# A minibinder for a Lachnospiraceae methyltransferase domain protein

An exposed β-strand poses two chemical problems at once: its backbone needs hydrogen-bond partners in the correct register, and its side chains need neighbours of matching polarity. The site on this methyltransferase domain protein from Lachnospiraceae offers two such segments, one rich in arginine and phenylalanine and the other largely aliphatic. The starting design, a 63-residue minibinder, pairs a strand with each and lays its first helix across the adjoining surface.

Target sequence: MKVRRFRFRVFDAGRIPYDEDSFDLVIANHVLFYCEDIPKVCKEVKRVLKPGGRFVCSTYGNDHMREVSELVQKFDDRIVLAAKNLYERFGKENGEEILQKDFEKIEWRRYEDSLIVPEPEPVISYILSCHGNQGQYILDHYKEFQSYVRKKTEGGFHITKDAGIFVGYIG

Starting binder: SEFEIKDKKAIFDLALELQKDDKNKKVLFFADPEFFEKVFGPPIKPELKKGKVPALDLEIEFD

Predicted starting complex, target first:
């Protein structure tokens, strides 16, 4: 596989700056749940896809990374990682219903099951990259948080992965 | 994070593999700024604002 050209752009996904029938494939890689008006985005994706084109979008299920959410809540129960609410907007459990309004033959395909993390640093990095309030309660207590996570990851830390893709078609 | 980037890269590769044939494909690829920065090199970091999403407009040749 070779990428023959590429162009980077930033725009409103609800108003895609391309003509109808422009693309063979549109991929939304873990981004659809960030969009404010998901139905409008789906209509625009349909518009820019050629007949016979495909929309592939990835998301998470409600169980994705649940052990990490539990871990941070036990450290300080005021911590809320924002990712859970995003998947309620568009996720494994509701994505087919949302997509079938514009696309046909909706399929879900899971790509990972779970993992065991032997070290605390990847877990800490993930937590700090989340879009919740965690920084407020962790950064002033960072050495304490590091020790807590290190203790909890001794012998391996099980993380549930619940991720996959939806594939939809234009007839 | 490393977990998210690894998942997002695997999904991108899977999506292309599922669409593989002997034709060139025009692809519109939406991803978050972290993914683009980590996978494609340091782009201009756009402010993630209401309704705006980074995208790559790609032409792909399959072997």
């Amino acid at each position: 596989m070779k990428v023959r050209r590429f162009r980077f752009r930033v725009f409103d996904a609800g108003r895609i700056p391309y003509d109808e029938d422009s693309f063979d494939l549109v991929i939304a890689n873990h981004v659809l749940f960030y969009c404010e008006d998901i139905p409008k985005v789906c209509k625009e994706v349909k518009r820019v896809l050629k007949p016979g084109g495909r929309f592939v979008c990835s998301t998470y299920g409600n169980d994705h990374m649940r052990e990490v959410s539990e871990l941070v809540q036990k450290f300080d129960d005021r911590i809320v990682l924002a990712a859970k609410n995003l998947y309620e907007r568009f996720g494994k459990e509701n994505g087919e219903e949302i997509l079938q309004k514009d696309f046909e033959k909706i399929e879900w395909r899971r790509y990972e099951d779970s993992l065991i993390v032997p070290e605390p640093e990847p877990v800490i990095s993930y937590i700090l990259s989340c879009h919740g309030n965690q920084g407020q309660y962790i950064l002033d207590h960072y050495k304490e948080f590091q020790s807590y996570v290190r203790k909890k990851t001794e012998g391996g830390f099980h993380i549930t992965k619940d991720a996959g893709i939806f594939v939809g078609y234009i007839g | 994070s490393e977990f998210e980037i690894k998942d997002k890269k695997a999904i991108f590769d899977l999506a292309l593999e599922l669409q593989k044939d002997d034709k060139n494909k025009k692809v519109l690829f939406f991803a978050d700024p972290e993914f683009f920065e980590k996978v494609f090199g340091p782009p201009i970091k756009p402010e993630l604002k209401k309704g705006k999403v980074p995208a790559l407009d790609l032409e792909i040749e399959f072997d």

All structures and binding outcomes described here come from computation, not from measurement.

## Round 1: p.Phe3Met/p.Gln19Asn

In the binder's first helix, Phe3 rests against target Met65, Val117, Pro122 and Tyr126, while Gln19 touches target Leu25 and hydrogen-bonds to Arg54. The pair is predicted to be tolerated, without gain, and the starting design stays. Met3 retains only Tyr126, and Asn19 keeps Leu25 and the hydrogen bond. The lost aromatic packing apparently costs little in this combination.

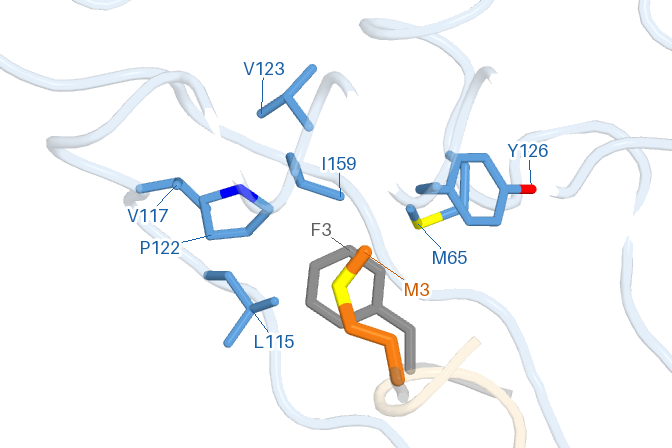
Binder p.Phe3Met beside target Met65, Val117, Pro122 and Tyr126, with the old side chain gray, the new one orange and target residues blue. Each close-up shows one of several predicted models, with close polar atoms joined by dashes; some don't hold up in repeat predictions, and the text doesn't count them.

## Round 2: p.Lys8Gln/p.Lys52Pro

Binder Lys8 touches target His30 and makes a backbone hydrogen bond to Asn29; Lys52, on the second strand, lies against target Val10 and Phe11. Predicted affinity is essentially unchanged, so neither mutation is kept. Gln8 adds packing on Asn29, and Pro52 trades Val10 for Asp12. The first helix loses some hydrophobic contacts, which may offset any benefit.

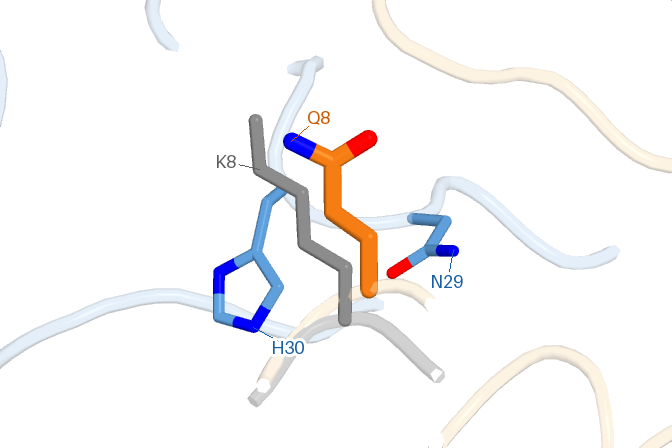
Binder p.Lys8Gln with target Asn29 and His30.

## Round 3: p.Val27Thr/p.Leu28Met

On the binder's first strand, Val27 contacts target Leu25 and Ile27, and Leu28 contacts target Phe11, Ile16 and Phe23. The variant scores about level with the starting design and is set aside. Thr27 loses Ile27, while Met28 reaches Tyr18 and Val26 as well and preserves the backbone pairing. Uncharged replacements of similar size seem to fit here.

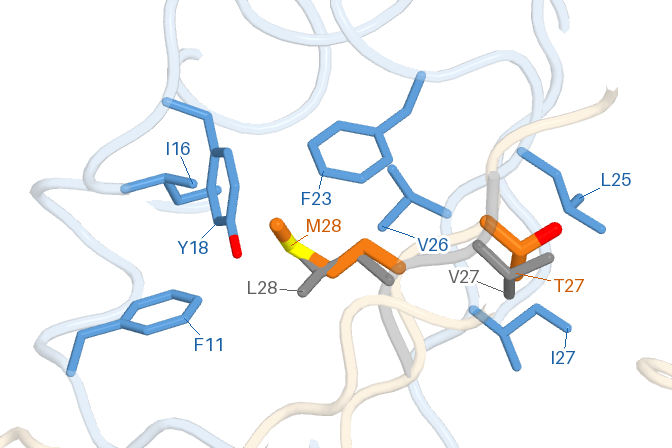
Binder p.Val27Thr/p.Leu28Met among target Phe11, Ile16, Phe23, Leu25 and Ile27.

## Round 4: p.Ser1Phe/p.Lys26Tyr/p.Leu56Gln/p.Asp57Phe

Binder Ser1 touches target Tyr126, and Lys26 pairs with target Asp24 and Leu25. Binder Leu56 covers target Phe6 and Phe8, while Asp57 binds Arg7 through backbone and salt bridge, hydrogen-bonds to Tyr18 and touches Phe23.

Together the mutations are expected to reduce affinity and are dropped. Tyr26 preserves its contacts, but Phe1 only grazes the target, Gln56 finds no lasting partner and Phe57 merely leans on Arg7. The likely fault is on the second strand, where a polar group now occupies a hydrophobic position and a ring replaces the carboxylate.

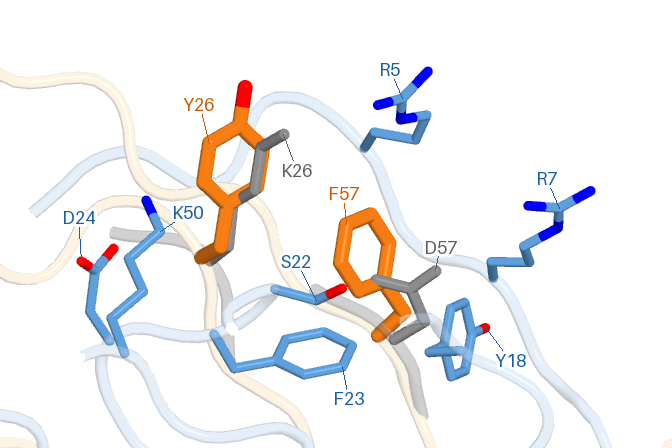
Binder p.Lys26Tyr/p.Asp57Phe near target Arg7, Tyr18, Phe23 and Asp24.

## Round 5: p.Leu14Phe/p.Leu18Glu

These leucines of the binder's first helix touch target Ile165 and Arg109, respectively. Replacing both is predicted to be tolerated but brings no advance, and the starting design stands. Phe14 extends to Arg109 and Tyr111, and Glu18 forms a salt bridge with Arg109. Binder Phe12 and Ala15 meanwhile lose target Ile27, so the helix may simply exchange one set of contacts for another.

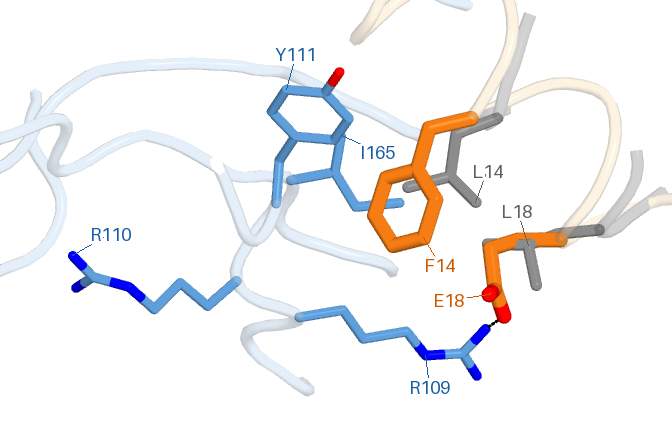
Binder p.Leu14Phe/p.Leu18Glu facing target Arg109, Tyr111 and Ile165.

## Round 6: p.Val27Asp/p.Val53Leu

Binder Val27 sits on target Leu25 and Ile27, and Val53 pairs its backbone with target Phe11. This variant is far inferior by the score and is discarded. Leu53 keeps its pairing and adds packing. Asp27, however, forms salt bridges with target Arg5 and Lys50 and takes over the backbone bonds that binder Lys26 made. The strand appears to slip out of register, probably because a carboxylate is poorly accommodated against two aliphatic side chains.

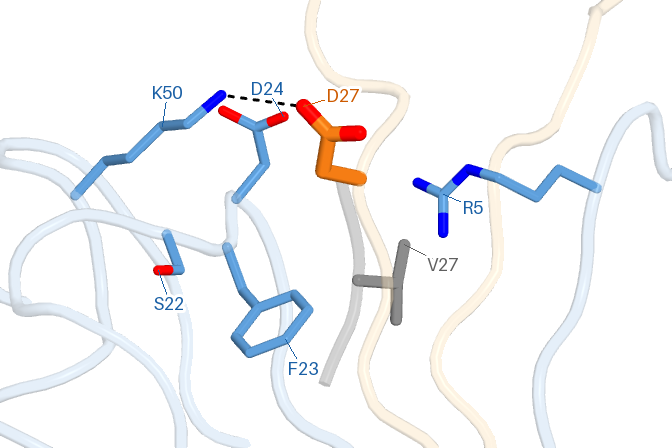
Binder p.Val27Asp near target Arg5, Phe23, Asp24 and Lys50, with the old binder laid onto the new pose.

## Round 7: p.Ile11Ala/p.Lys26Arg

Binder Ile11 projects from the first helix onto target Ser58, Tyr111 and Ile165; Lys26 touches target Phe23 and pairs with Asp24 and Leu25. The combination is expected to enhance affinity and becomes the best design so far.

Ala11 keeps only Tyr111, and Arg26 reproduces the lysine's contacts. Binder Asp7 gains a hydrogen bond to target Tyr60, but that bond also appears in rounds 2 and 3 without benefit. A smaller residue may let the helix seat more comfortably, though the contacts do not establish which mutation helps.

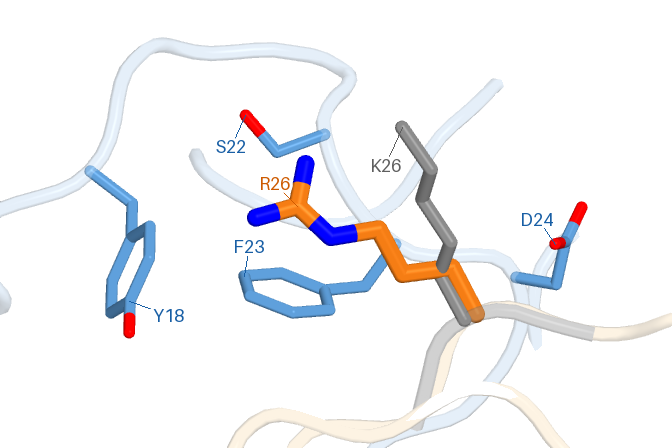
Binder p.Lys26Arg beside target Tyr18, Ser22, Phe23 and Asp24.

## Round 8: p.Ser1Tyr/p.Ala15Met/p.Leu16Ile/p.Glu59Ser

Binder Ser1, Ala15 and Leu16 touch target Tyr126, Val56 and Met1, respectively, and Glu59 pairs with the target's Arg4 backbone. The set is predicted to be damaging and is not retained. Tyr1 switches to a backbone hydrogen bond with Ser129, Met15 adds Ile27 and Ile165, Ile16 keeps Met1, and Ser59 pairs with Arg4 and Arg5. Binder Asp7 loses its packing on target Tyr111, hinting that methionine's bulk displaces the helix, but the cause is uncertain.

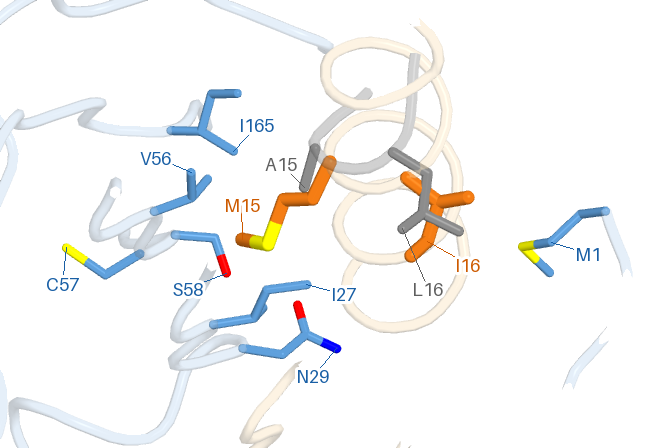
Binder p.Ala15Met/p.Leu16Ile against target Met1, Ile27, Val56 and Ile165.

## Round 9: p.Asp57Glu/p.Glu59Asp

Binder Asp57 pairs with target Arg7, hydrogen-bonds to Tyr18 and touches Phe23, while Glu59 pairs with target Arg4. Exchanging the two acids is expected to reduce affinity, so the round 7 design remains. Both new residues form salt bridges with target Arg5, and Glu57 keeps Tyr18 but leaves Phe23. Charge is conserved, which suggests that the placement of the carboxylates matters.

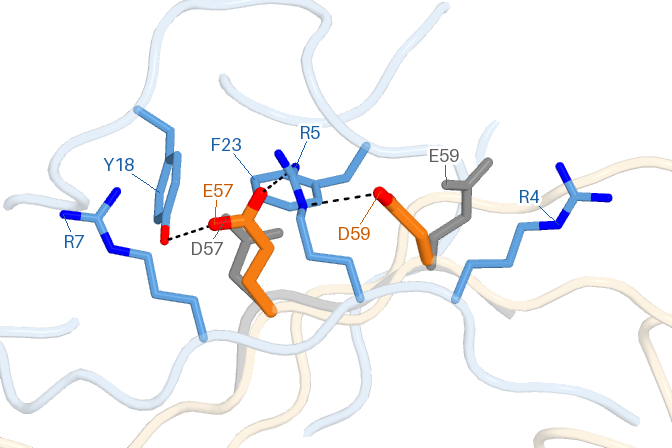
Binder p.Asp57Glu/p.Glu59Asp with target Arg4, Arg5, Arg7, Tyr18 and Phe23.

## Round 10: p.Phe3Met/p.Lys25Tyr/p.Arg26Leu/p.Val53Ile

Binder Phe3 occupies the target patch around Met65 and Tyr126, Lys25 and Arg26 adjoin target Asp24, and Val53 pairs with target Phe11. The result is predicted to be severely damaging and is rejected. No reliable binding arrangement emerges, so contacts cannot explain it. Met3 is tolerated in round 1, which casts tentative suspicion on the strand mutations, including the removal of two positive charges near Asp24.

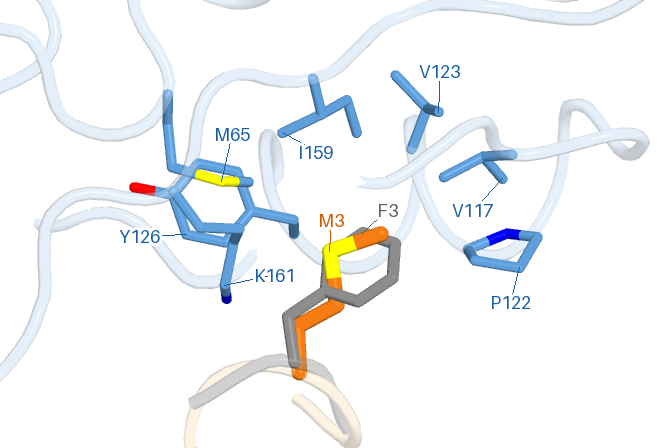
Binder p.Phe3Met with target Met65, Val117, Pro122, Tyr126 and Ile159.

## Round 11: p.Arg26Met/p.Phe29Met/p.Asp57Leu/p.Leu58Asp

Binder Arg26 pairs with target Asp24 and Leu25, and Phe29 lies on target Ile27 and Asn29. On the second strand, Asp57 engages target Arg7 and Tyr18, while Leu58 touches Val3 and Phe6. The variant is inferior by the score and goes no further.

Both methionines make only glancing contact. Leu57 now lies on Phe6, and Asp58 takes up Arg7 and Tyr18. The second strand seems to shift so that each kind of side chain recovers its usual partners, perhaps at the expense of surrounding packing.

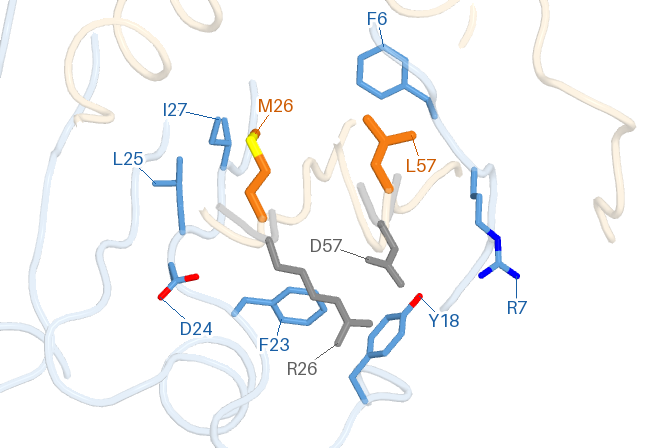
Binder p.Arg26Met/p.Asp57Leu near target Phe6, Arg7, Tyr18, Phe23 and Asp24.

## Round 12: p.Ala10Lys/p.Ala55Pro

Binder Ala10 touches target Tyr111, while Ala55 pairs with the target's Arg9 backbone and contacts Phe11. Affinity is expected to fall, and both alanines stay. Lys10 adds a salt bridge to target Glu112, but Pro55 loses the pairing, as does nearby binder Val53. Proline has no amide hydrogen to donate, a likely reason for the disrupted sheet.

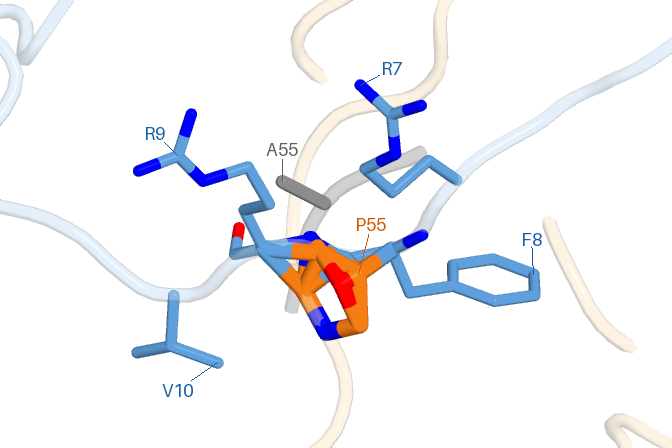
Binder p.Ala55Pro opposite target Arg7, Phe8, Arg9 and Val10, with the old binder laid onto the new pose.

## Round 13: p.Lys25Ile/p.Glu59Asp

Binder Lys25 rests against target Asp24, and Glu59 pairs with target Arg4. These mutations are predicted to be advantageous, and both enter the best design so far. Ile25 keeps its contact, and its β-branched side chain suits a strand. Asp59 adds backbone pairing, packing and a salt bridge with target Arg5. Either may contribute, and the presence of Asp59 here points to Glu57 as the liability in round 9.

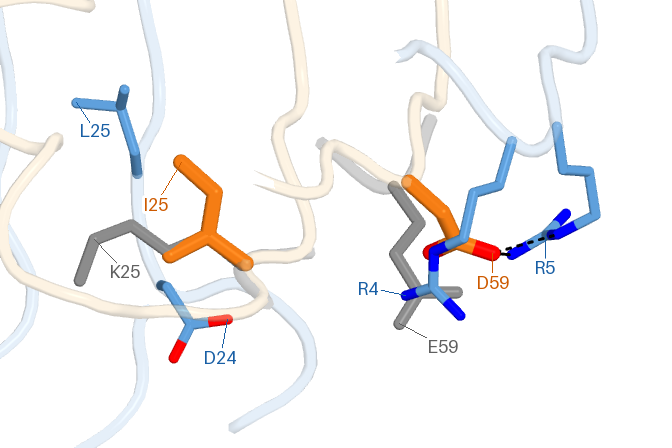
Binder p.Lys25Ile/p.Glu59Asp beside target Arg4, Arg5, Asp24 and Leu25.

## Round 14: p.Asp7Glu/p.Ala10Pro/p.Asn24Gln/p.Leu28Lys

Binder Asp7 engages target Tyr60, Tyr111 and Lys161; Ala10 touches target Tyr111; and Asn24 hydrogen-bonds to target Arg4. Binder Leu28 nests among target Phe11, Ile16, Phe23 and Val26. The four mutations are expected to reduce affinity sharply and are abandoned. The binder cannot be placed with confidence. A proline within the helix and a charge inside a hydrophobic cluster are both plausible causes.

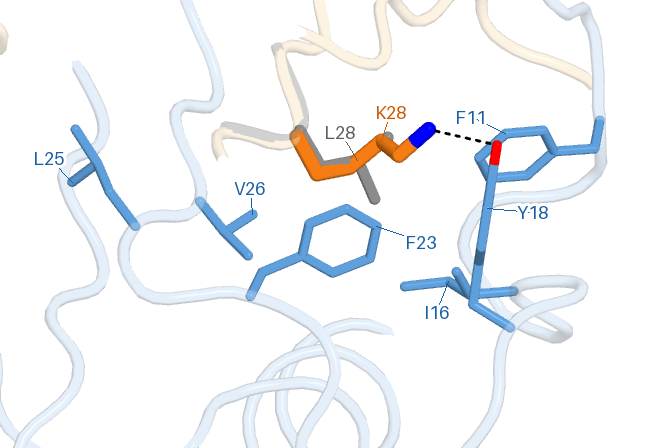
Binder p.Leu28Lys among target Phe11, Ile16, Phe23 and Val26.

## Round 15: p.Leu16Asp/p.Pro46Ile/p.Leu48Gln/p.Glu61Ala

Binder Leu16 touches target Met1, loop residue Pro46 touches target Phe8 and Val10, and Leu48 also contacts Val10. Binder Glu61 pairs with target Lys2 and lies on Arg4. By the score, the variant is far inferior, and the round 13 design stands.

The binder moves on the target: Asp16 forms a salt bridge with Arg4, Ile46 keeps only Phe8, Gln48 disengages and Ala61 pairs with Val3. Binder Phe3 also leaves target Met65 and Pro122. Making two hydrophobic contact residues polar may encourage this rearrangement.

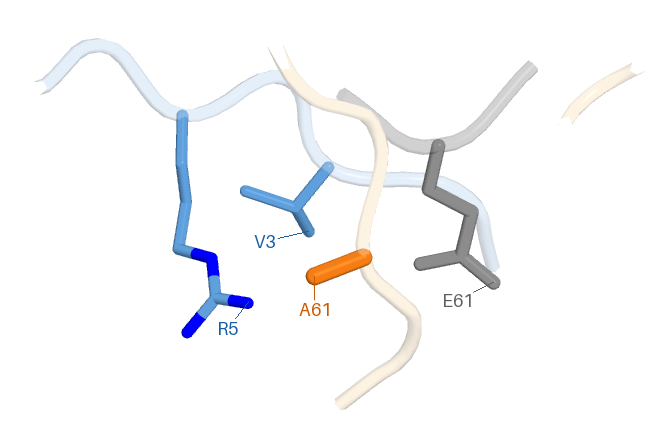
Binder p.Glu61Ala near target Val3 and Arg5, with the old binder laid onto the new pose.

## Round 16: p.Lys8Gln/p.Phe36Met/p.Pro42Val/p.Lys45Pro

Binder Lys8 meets target Asn29 and His30, and Phe36, in the second helix, touches target Phe8. Binder loop residues Pro42 and Lys45 have no persistent target contact. This set is superior by the score and is carried forward whole.

Gln8 makes additional hydrogen bonds to Asn29. Met36 keeps Phe8, Val42 reaches Phe6 and Phe8, and Pro45 also settles on Phe8. Better covering of these target rings is a plausible source of the gain, especially as Gln8 brings no net benefit in round 2, although no mutation is tested alone.

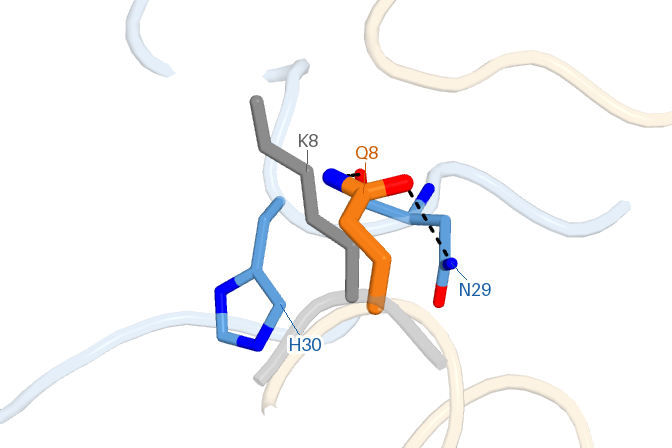
Binder p.Lys8Gln alongside target Asn29 and His30.

## Round 17: p.Ala55Pro/p.Asp57Glu

Binder Ala55 pairs with target Arg9 and touches Phe11; Asp57 engages target Arg7, Tyr18 and Phe23. The pair is predicted to be damaging and is left out. Neither new residue holds a stable contact, and binder Val53 again loses its pairing with target Phe11. As in round 12, proline probably unzips this part of the strand.

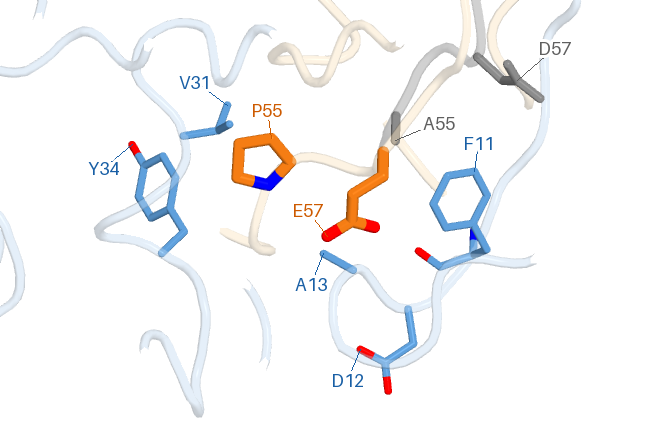
Binder p.Ala55Pro/p.Asp57Glu with target Phe11, Asp12, Ala13, Val31 and Tyr34, the old binder laid onto the new pose.

## Round 18: p.Asp57Glu/p.Asp63Asn

Binder Asp57 forms a salt bridge with target Arg7 and contacts Tyr18 and Phe23, whereas terminal Asp63 has no regular partner. These changes are expected to reduce affinity and are not adopted. Asn63 remains disengaged, making position 57 the probable cause. Glu57 keeps the backbone pairing and Tyr18, but redirects its salt bridge to target Arg5 and loses Phe23. One extra methylene appears to spoil the fit.

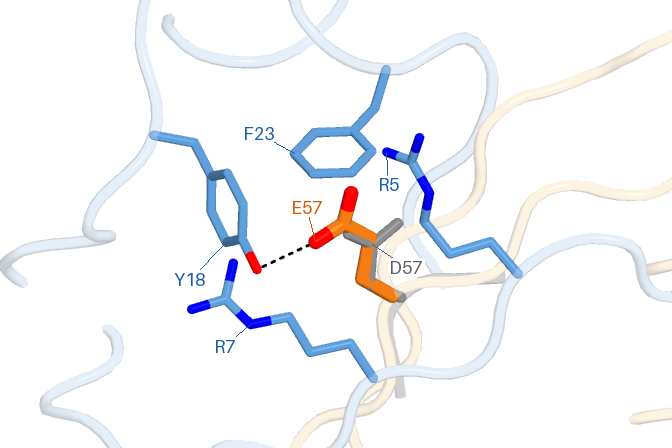
Binder p.Asp57Glu with target Arg5, Arg7, Tyr18 and Phe23.

## The resulting design

The overall best is the round 16 design, p.Lys8Gln/p.Ile11Ala/p.Lys25Ile/p.Lys26Arg/p.Phe36Met/p.Pro42Val/p.Lys45Pro/p.Glu59Asp. It is far superior to the starting design by the score, and its interface is predicted with confidence.

Final binder: SEFEIKDQKAAFDLALELQKDDKNIRVLFFADPEFMEKVFGVPIPPELKKGKVPALDLDIEFD

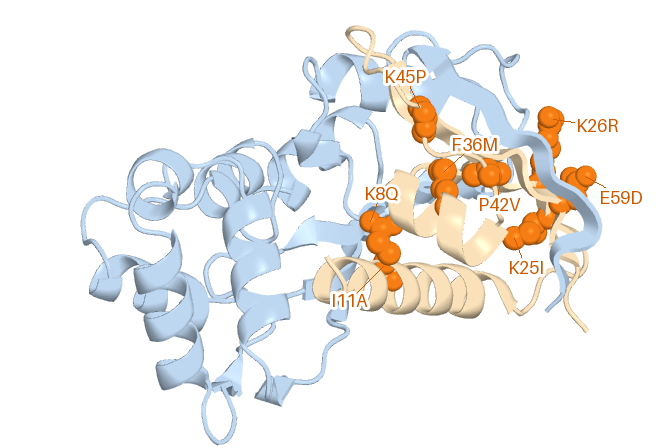
The final complex, with the target pale blue, the binder pale orange and side chains that differ from the start shown as orange spheres.

## What this target wants from a binder

The predictions favor two strands held in register, with binder residues 26–30 pairing along target Asp24–Asn29 and residues 53–61 along target Lys2–Phe11. On the first strand, positions 27 and 28 suit uncharged, mostly hydrophobic side chains. On the second, the favored pattern is an intact backbone amide at 55, leucines at 56 and 58 toward target Phe6 and Phe8, and aspartate at 57 toward Arg7 and Tyr18. Every variant replacing Asp57 is predicted to bind less well, even with glutamate.

Other preferences come from combinations and are less certain: binder Ala11 in the helix, Gln8 toward target Asn29, Ile25 and Arg26 beside target Asp24, Asp59 beside target Arg5, and nonpolar loop residues over target Phe6 and Phe8.

The predictions argue against proline at binder position 55 and, more tentatively, within the first helix, and against charges at hydrophobic positions 16, 27 and 28. A new salt bridge is not expected to compensate for a displaced strand or lost backbone pairing.